Interviewer: The target is the pyocin activator protein PrtN from Alphaproteobacteria, and the binder is a nanobody.

Target sequence: MGTQETSDTLWMLMARYRGAATIPLETVCQDHFGGMLVKVFLRKHADGEINLPVIRMTESQKAPRYVHVSDLARYIDKRHREAEKEAR

Starting nanobody: QVKLEESGGGLVQAGGSLRLSCAASGSTSGINHMGWFRQAPGKEREFVADIKLSSGILYYADSVKGRFTIYRDNYKNTVYLQMNSLKPEDTAVYYCNAIDAEELSLYWGQGTQVTVSS

Backbone model:
């Protein structure tokens, strides 16, 4: 599971998300976290259970939250490696 | 530090053909994917074609399968998109993109206009 394999994951995410560099957090929760509510995601993130970086584009507390596709690719591959290790 | 330069766009009659080129320069040793997206006026950008450089595996959007062919130059960091049987709905700005596997970085070209007249 090297950096080259993560670039494949990144490419797949770009193809799915129409070349966007960032994905709205609600969409990430729906597509990759089984439909988890954003507030549940944010609590798990704050507790350190989900270490996927979350971006606000402005300083407003109401600003929409996003995830960068490179960070998501890295996170997906990390979870994959952890799952492989546990299945042994 | 990758620069992508597209060429080959233009105006063509429906049913015609064009070949797009994308040349990568700069720090290109880590690039593992090169491909094309397109964006028509008032629409979202969409995937067209990709080549995984290490293996030669090719990927195409369903809307272009059988009409478009992506391939690479053996001696240059250049990727081509041969577009045959063009339709008015293929009219768009076509963007080259590349993914660097070592940095997980995305690079985009400036775009080249393709216009297919009926």
């Amino acid at each position: 599971m090297g950096t080259q394999e993560t670039s494949d994951t990144l490419w797949m995410l770009m193809a799915r998300y129409r070349g966007a560099a960032t994905i709205p957090l609600e969409t990430v929760c729906q597509d990759h976290f089984g439909g988890m509510l954003v507030k549940v995601f944010l609590r798990k993130h704050a507790d350190g259970e989900i270490n996927l970086p979350v971006i606000r584009m402005t300083e407003s507390q109401k600003a929409p939250r996003y995830v960068h596709v490179s960070d998501l690719a890295r996170y997906i591959d990390k979870r994959h490696r952890e799952a492989e290790k546990e299945a042994r | 530090q990758v620069k992508l330069e597209e060429s080959g766009g233009g105006l063509v009659q429906a049913g015609g053909s064009l070949r797009l080129s994308c040349a990568a320069s700069g720090s290109t040793s880590g690039i593992n994917h090169m491909g094309w997206f397109r964006q028509a006026p008032g629409k979202e950008r969409e995937f067209v074609a990709d080549i995984k450089l290490s293996s030669g595996i090719l990927y195409y959007a369903d809307s272009v399968k059988g009409r478009f062919t992506i391939y690479r130059d053996n001696y240059k960091n250049t990727v081509y998109l041969q577009m045959n049987s063009l339709k008015p709905e293929d009219t768009a700005v076509y963007y080259c993109n590349a993914i660097d596997a070592e940095e997980l970085s995305l690079y985009w070209g400036q775009g080249t206009q393709v216009t297919v007249s009926s």

Designer: Everything we discuss, structures and outcomes alike, is computed by a prediction model, and no experiment has tested it.

Interviewer: The first variant has two changes in the nanobody, Tyr59 to Phe and Ile99 to Phe, counting straight along the chain. What do the old residues touch?

Designer: Tyr59, in the second binding loop (CDR2), packs against the target's Trp11. Ile99, in the third (CDR3), sits among the target's Ser7, Leu10, Trp11 and Met14. The pair is expected to reduce affinity strongly, so the parent stays as it was. The model finds no dependable placement for this variant, which leaves no new contacts to read. One possible reason is that phenylalanine is too bulky for the space Ile99 fills, but the two changes came together and neither can be blamed alone.

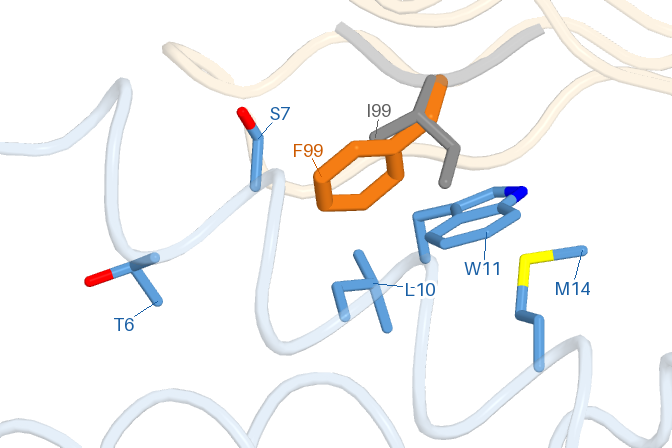
Ile99 to Phe, laid onto the parent's pose, with the old side chain in gray, the new one in orange and the target's Thr6, Ser7, Leu10, Trp11 and Met14 in blue. Only one of the repeated predictions is pictured each time, with dashes for its possible hydrogen bonds; the text counts only contacts that most of the models share.

Interviewer: Next, Ser54 to Thr with Tyr59 to Arg, both in CDR2.

Designer: Ser54 has no lasting contact with the target, while Tyr59 lies against the target's Trp11. By the model, this variant is much less likely to bind, and the parent is kept. Again no trustworthy pose emerges. Arginine swaps an aromatic ring for a charged, flexible chain, probably a poor exchange beside a tryptophan. Ser54 to Thr looks the milder change, though the pair doesn't separate them.

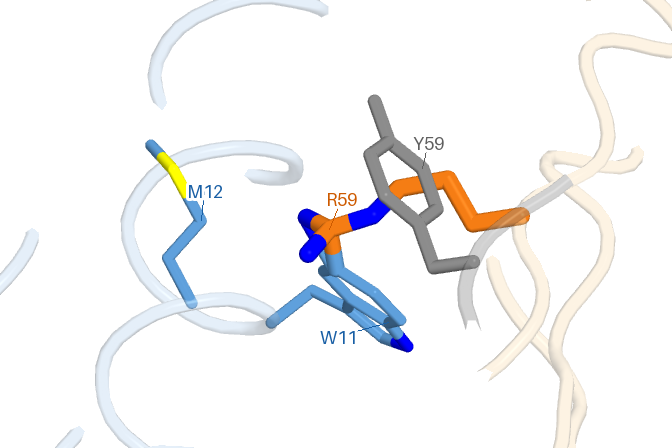
Tyr59 to Arg, with the target's Trp11 and Met12.

Interviewer: Now a single change in the first loop, CDR1: Gly30 to Ser.

Designer: Gly30 makes no steady contact with the target. The predicted effect is positive, and this variant becomes the new parent. Ser30 doesn't touch the target either. The only gain listed is elsewhere, where the nanobody's Leu106 now also packs on the target's Ala21. That is a small clue, and the contacts don't really explain the improvement.

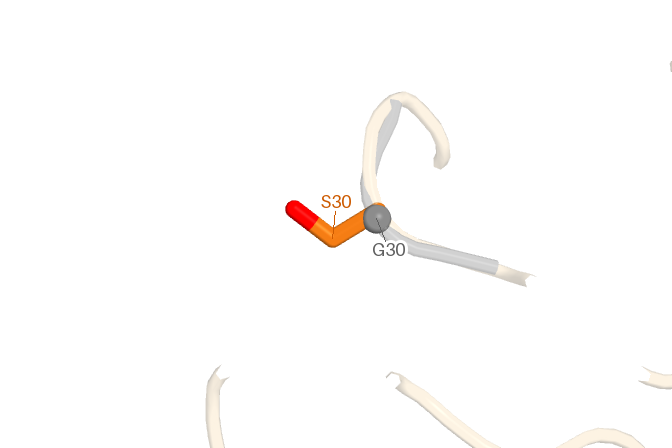
Gly30 to Ser, with no target residue close enough to be drawn.

Interviewer: On that parent, Asn32 to Lys in CDR1 and Lys52 to Tyr in CDR2.

Designer: Asn32 hydrogen-bonds to the target's Ser7. Lys52 packs on the target's Asp8 and forms a salt bridge with it. Together the changes are predicted to impair binding badly, so they are dropped. The model can't place the variant reliably. A likely factor is that tyrosine carries no positive charge to pair with Asp8, although Asn32 to Lys may contribute too.

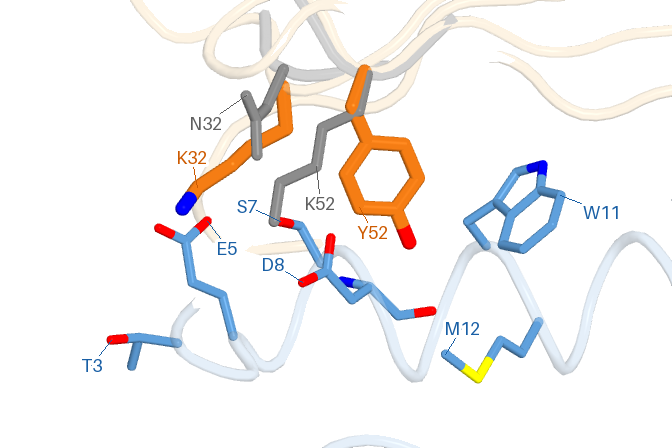
Asn32 to Lys and Lys52 to Tyr, laid onto the parent's pose, with the target's Thr3, Glu5, Ser7, Asp8, Trp11 and Met12.

Interviewer: His33 to Asn and Leu104 to Glu?

Designer: His33, in CDR1, hydrogen-bonds to the target's Asp8 and packs on its Trp11. Leu104, in CDR3, packs on the target's Thr6, Ser7, Leu10 and Arg74, and its backbone hydrogen-bonds to Ser70. This variant is expected to hurt, and by a wide margin; the parent holds. No confident complex is predicted. Glutamate would bring a negative charge to a spot where leucine meets the greasy Leu10, which may be costly, but the histidine change is mixed into the same result.

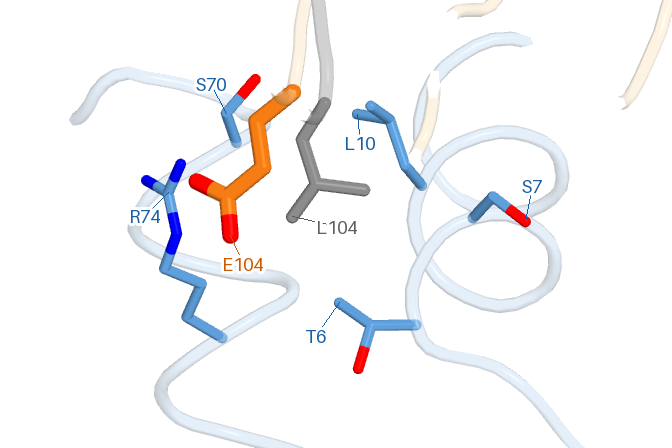
Leu104 to Glu, laid onto the parent's pose, with the target's Thr6, Ser7, Leu10, Ser70 and Arg74.

Interviewer: One step along CDR3, Glu103 to Phe, on its own.

Designer: Glu103 reaches the target's Arg74 through a backbone hydrogen bond, with no contact listed for its side chain. The predicted effect is strongly negative, and the parent remains. The model loses its grip on the pose altogether. The contacts don't say why: a backbone bond doesn't depend directly on the side chain, so the cause stays open.

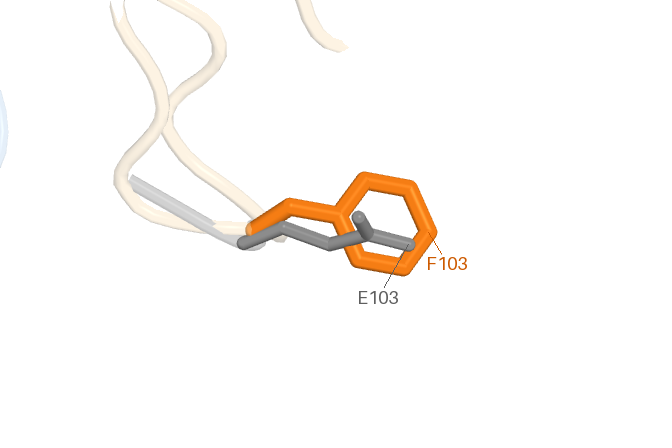
Glu103 to Phe, laid onto the parent's pose, with no target residue close enough to be drawn.

Interviewer: Leu104 to Ile keeps the side chain greasy and the same size. What does leucine do there?

Designer: It packs on the target's Thr6, Ser7, Leu10 and Arg74, with its backbone bonded to Ser70. Even this modest change is predicted to impair binding greatly, and it isn't carried forward. Here there is a pose to examine. Ile104 keeps the backbone bond and still packs on Thr6 and Leu10, now with Ser70, but it no longer packs on Ser7 or Arg74. Nearby, the nanobody's Leu106 loses its packing on the target's Leu10 and Ala21. Since greasiness and size are alike, the side chain's shape is the likely difference.

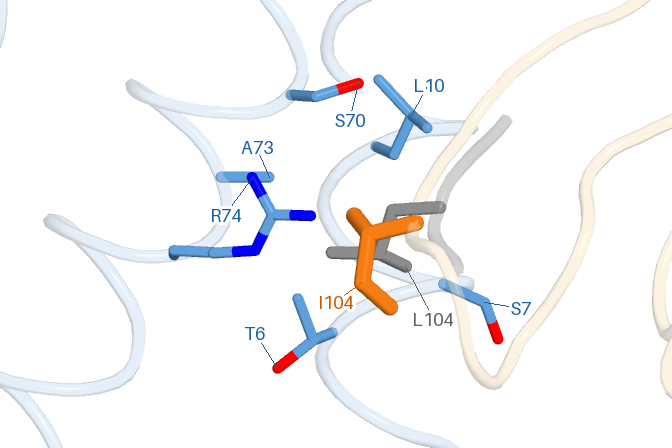
Leu104 to Ile, with the target's Thr6, Ser7, Leu10, Ser70, Ala73 and Arg74.

Interviewer: And Leu104 to Ala, from the same parent?

Designer: The same leucine contacts are at stake. By the model, the alanine variant is far less likely to bind, so leucine stays. Ala104 retains the backbone hydrogen bond to the target's Ser70 but none of the side-chain packing. Alanine is probably just too small to fill the space, and the backbone bond doesn't make up for it.

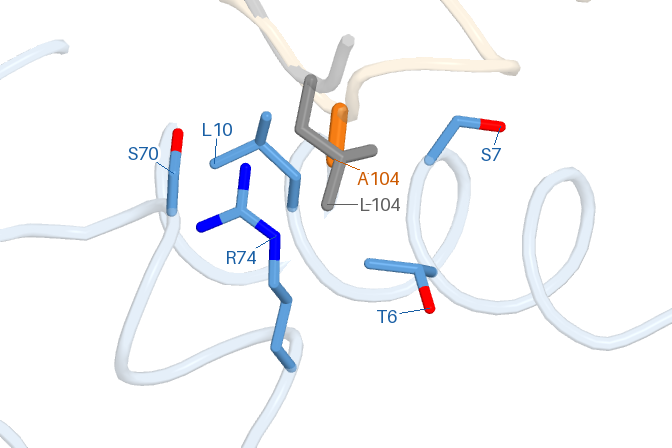
Leu104 to Ala, with the target's Thr6, Ser7, Leu10, Ser70 and Arg74.

Interviewer: Then Asn32 to Asp in CDR1 with Leu106 to Phe in CDR3.

Designer: Asn32 hydrogen-bonds to the target's Ser7, and Leu106 packs on the target's Leu10, Met14 and Ala21. The pair is expected to enhance affinity, and it becomes the new parent. Asp32 keeps the bond to Ser7, though it places a negative charge near the target's Asp8, which would normally be unfavorable. Phe106 gives up Leu10 but packs on Met14, Ala21, His68 and Val69. The larger aromatic ring's wider reach is the easier explanation, yet the changes weren't tried separately.

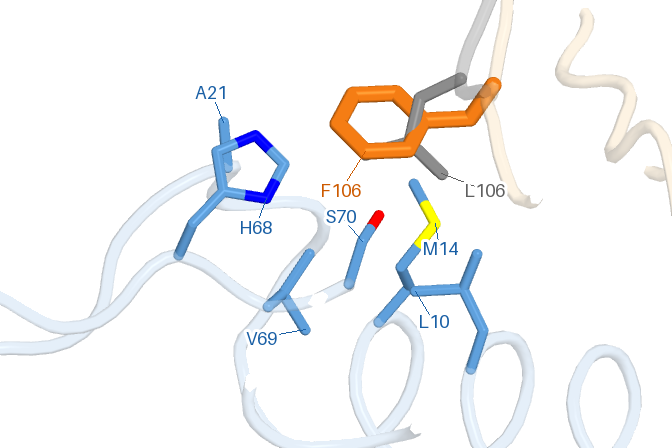
Leu106 to Phe, with the target's Leu10, Met14, Ala21, His68, Val69 and Ser70.

Interviewer: On this parent, Leu58 to Thr in CDR2 and Glu102 to Ala in CDR3.

Designer: Neither Leu58 nor Glu102 has a steady contact with the target. The predicted effect is neutral, about level with the parent, which is retained. The new residues don't settle against the target either, which fits the lack of change. Elsewhere, the nanobody's Arg45 side chain picks up a hydrogen bond to the backbone of the target's Arg18, with no overall benefit predicted.

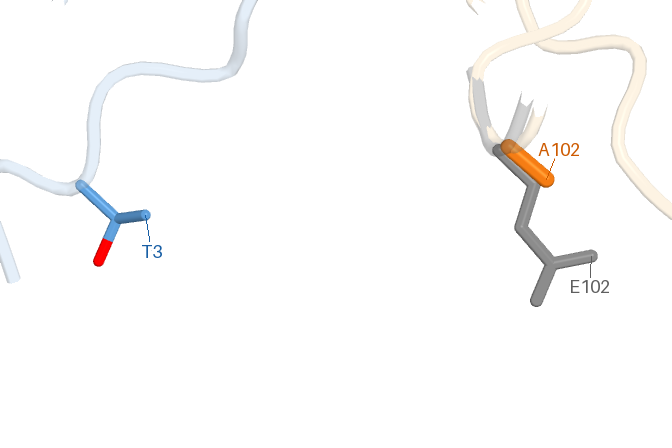
Glu102 to Ala, with the target's Thr3.

Interviewer: Tyr59 to Ile and Leu104 to Trp?

Designer: Tyr59 packs on the target's Trp11, while Leu104 has its packing on Thr6, Ser7, Leu10 and Arg74 plus the backbone bond to Ser70. This variant is expected to reduce affinity sharply, leaving the parent in place. Ile59 still touches Trp11, and the nanobody's Asp50 gains a hydrogen bond to that same tryptophan. Trp104 keeps the backbone bond, Thr6 and Arg74, but loses Ser7 and Leu10. Tryptophan is probably too large to settle where leucine does, though the change at 59 may add to the loss.

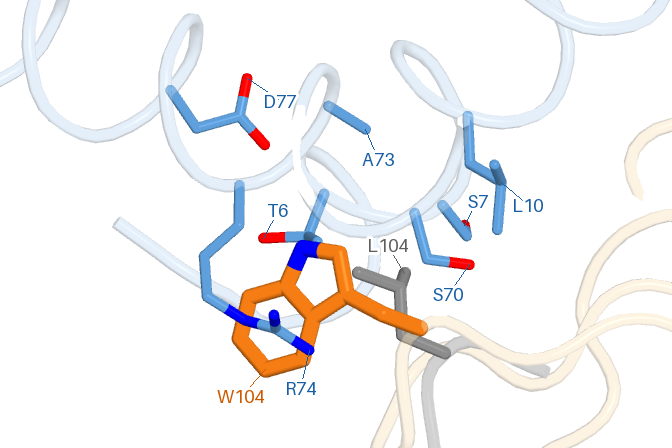
Leu104 to Trp, with the target's Thr6, Ser7, Leu10, Ser70, Ala73, Arg74 and Asp77.

Interviewer: The next variant revisits two positions: Asp32 to His and Phe106 to Met.

Designer: Asp32 is bonded to the target's Ser7 and lies near the like-charged Asp8. Phe106 packs on the target's Met14, Ala21, His68 and Val69. Together these changes are expected to hurt considerably, and the parent is unchanged. His32 makes only marginal contact with Ser7. Met106 recovers Leu10 and keeps Met14, Ala21 and Val69, but loses His68. The missing hydrogen bond at 32 is a plausible cause, with methionine's lack of an aromatic ring as another candidate.

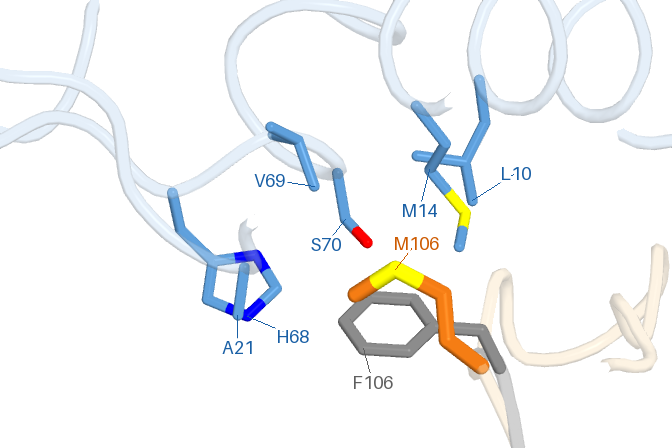
Phe106 to Met, with the target's Leu10, Met14, Ala21, His68, Val69 and Ser70.

Interviewer: Ile99 to Leu and Ala101 to Ser, both in CDR3.

Designer: Ile99 packs on the target's Ser7, Leu10, Trp11 and Met14, whereas Ala101 only grazes Ser7. The model predicts weaker binding for the pair, a clear loss but not among the most severe, and the parent stands. Leu99 holds on to Leu10 and Trp11 but not Ser7 or Met14. Ser101 still just brushes Ser7, and the nanobody's Leu104 stops packing on Leu10. Leucine is as greasy as isoleucine, so shape probably matters at 99, if that change is the main cause.

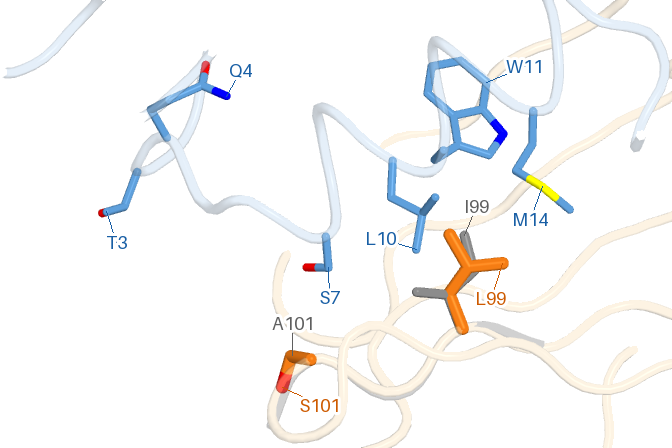
Ile99 to Leu and Ala101 to Ser, with the target's Thr3, Gln4, Ser7, Leu10, Trp11 and Met14.

Interviewer: Tyr59 to Ile again, this time with Phe106 to Val.

Designer: The parent has Tyr59 on the target's Trp11 and Phe106 across Met14, Ala21, His68 and Val69. The predicted effect is negative, plainly though not drastically, so both parent residues are kept. Ile59 still packs on Trp11. Val106 touches Leu10 and Met14 but gives up Ala21, His68 and Val69. Valine is likely too small to span the area the phenylalanine ring covers, though Ile59 could share the blame.

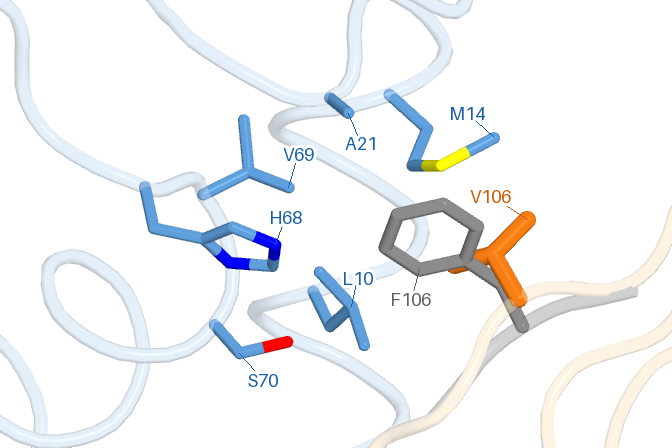
Phe106 to Val, with the target's Leu10, Met14, Ala21, His68, Val69 and Ser70.

Interviewer: Ile99 to Gly with Leu104 to Phe?

Designer: These are two greasy CDR3 anchors. Ile99 packs on the target's Ser7, Leu10, Trp11 and Met14; Leu104 packs on Thr6, Ser7, Leu10 and Arg74 and has its backbone bond to Ser70. This variant is much less likely to bind, by the model, and the parent goes on unaltered. No reliable pose is returned. Glycine has no side chain to replace isoleucine's packing, which probably matters, but the bulkier Phe104 may be equally to blame.

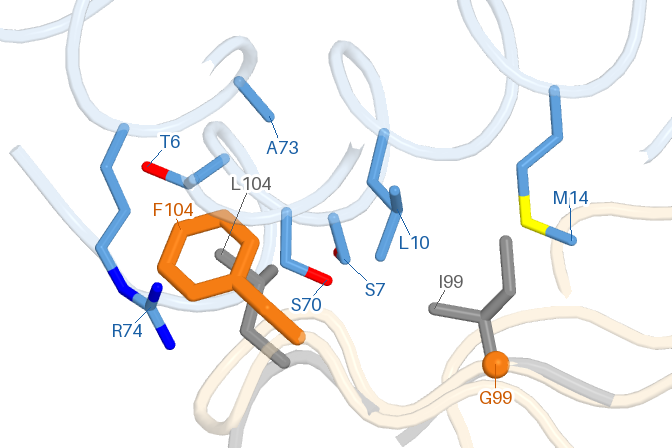
Ile99 to Gly and Leu104 to Phe, laid onto the parent's pose, with the target's Thr6, Ser7, Leu10, Met14, Ser70, Ala73 and Arg74.

Interviewer: In CDR1, His33 to Trp, alone.

Designer: His33 hydrogen-bonds to the target's Asp8 and packs on its Ser7 and Trp11. Tryptophan there is predicted to impair binding severely, so histidine remains in the parent. The model can't settle on a pose. Tryptophan is aromatic too, but much larger, so crowding is a reasonable guess.

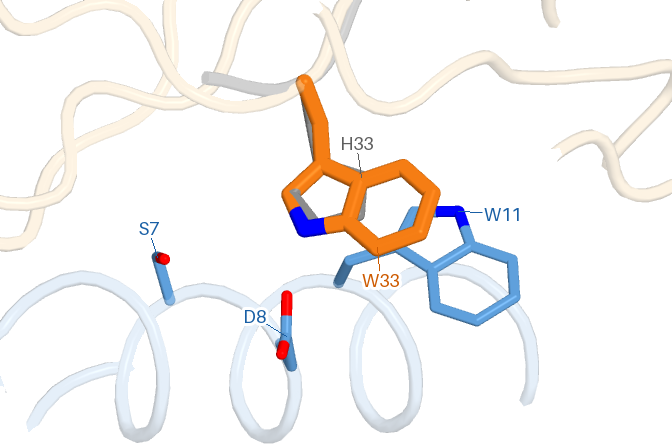
His33 to Trp, laid onto the parent's pose, with the target's Ser7, Asp8 and Trp11.

Interviewer: And Asp32 to Phe with Tyr59 to Asn?

Designer: Asp32 hydrogen-bonds to the target's Ser7, near Asp8, and Tyr59 packs on Trp11. The pair is expected to reduce affinity heavily, and the parent is kept. There is no confident placement to inspect. Phenylalanine's side chain can't replace the hydrogen bond to Ser7, and asparagine lacks an aromatic ring for Trp11. Either loss could matter.

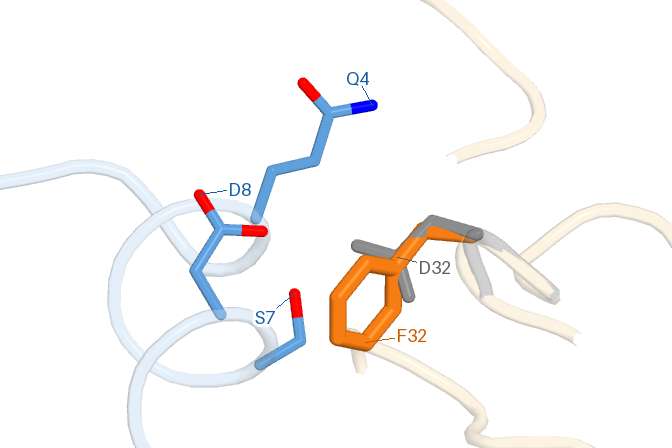
Asp32 to Phe, laid onto the parent's pose, with the target's Gln4, Ser7 and Asp8.

Interviewer: Which design comes out best overall?

Designer: The parent carrying Gly30 to Ser, Asn32 to Asp and Leu106 to Phe. By the model, it is far more likely to bind than the starting nanobody.

Final nanobody: QVKLEESGGGLVQAGGSLRLSCAASGSTSSIDHMGWFRQAPGKEREFVADIKLSSGILYYADSVKGRFTIYRDNYKNTVYLQMNSLKPEDTAVYYCNAIDAEELSFYWGQGTQVTVSS

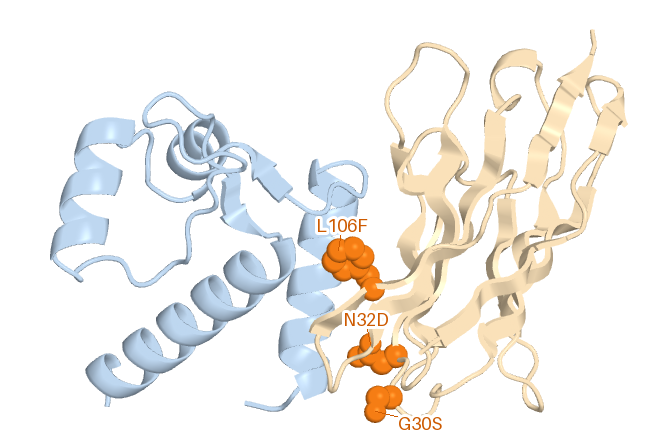
The whole final complex, with the target in pale blue, the nanobody in pale orange, and the side chains that differ from the start as orange spheres.

Interviewer: So what does this target want from a binder?

Designer: The predictions favor a snug, greasy CDR3 against the target's Leu10, Trp11 and Met14. Position 104 gives the firmest lesson: keep leucine. Isoleucine and alanine each fail there alone, and glutamate, tryptophan and phenylalanine fail in pairs. Isoleucine is favored at 99, where phenylalanine, leucine and glycine all do worse, though always alongside another change. At 106, a broad aromatic ring looks best, reaching the target's His68 and Val69; leucine, methionine and valine sit in weaker variants, again never isolated from a second change.

Around that core, the polar contacts call for matching partners. Position 32 favors a small side chain that can hydrogen-bond to Ser7, with aspartate in the best design; lysine, histidine and phenylalanine appear only in losing pairs. Keep histidine at 33, facing Asp8 and Trp11, and avoid tryptophan there. Lysine at 52 suits the negative Asp8, and Glu44 pairs with the target's Arg18, though no variant tests that second pairing. Tyrosine at 59 is the safest choice beside Trp11, since every pair that replaces it does worse.

Avoid phenylalanine at 103, even though the contacts don't explain its cost. Serine at 30 is favored without touching the target, while positions 58 and 102 seem tolerant of the one pair tried. Above all, avoid bulk, charge or lost packing where the greasy CDR3 side chains already fit.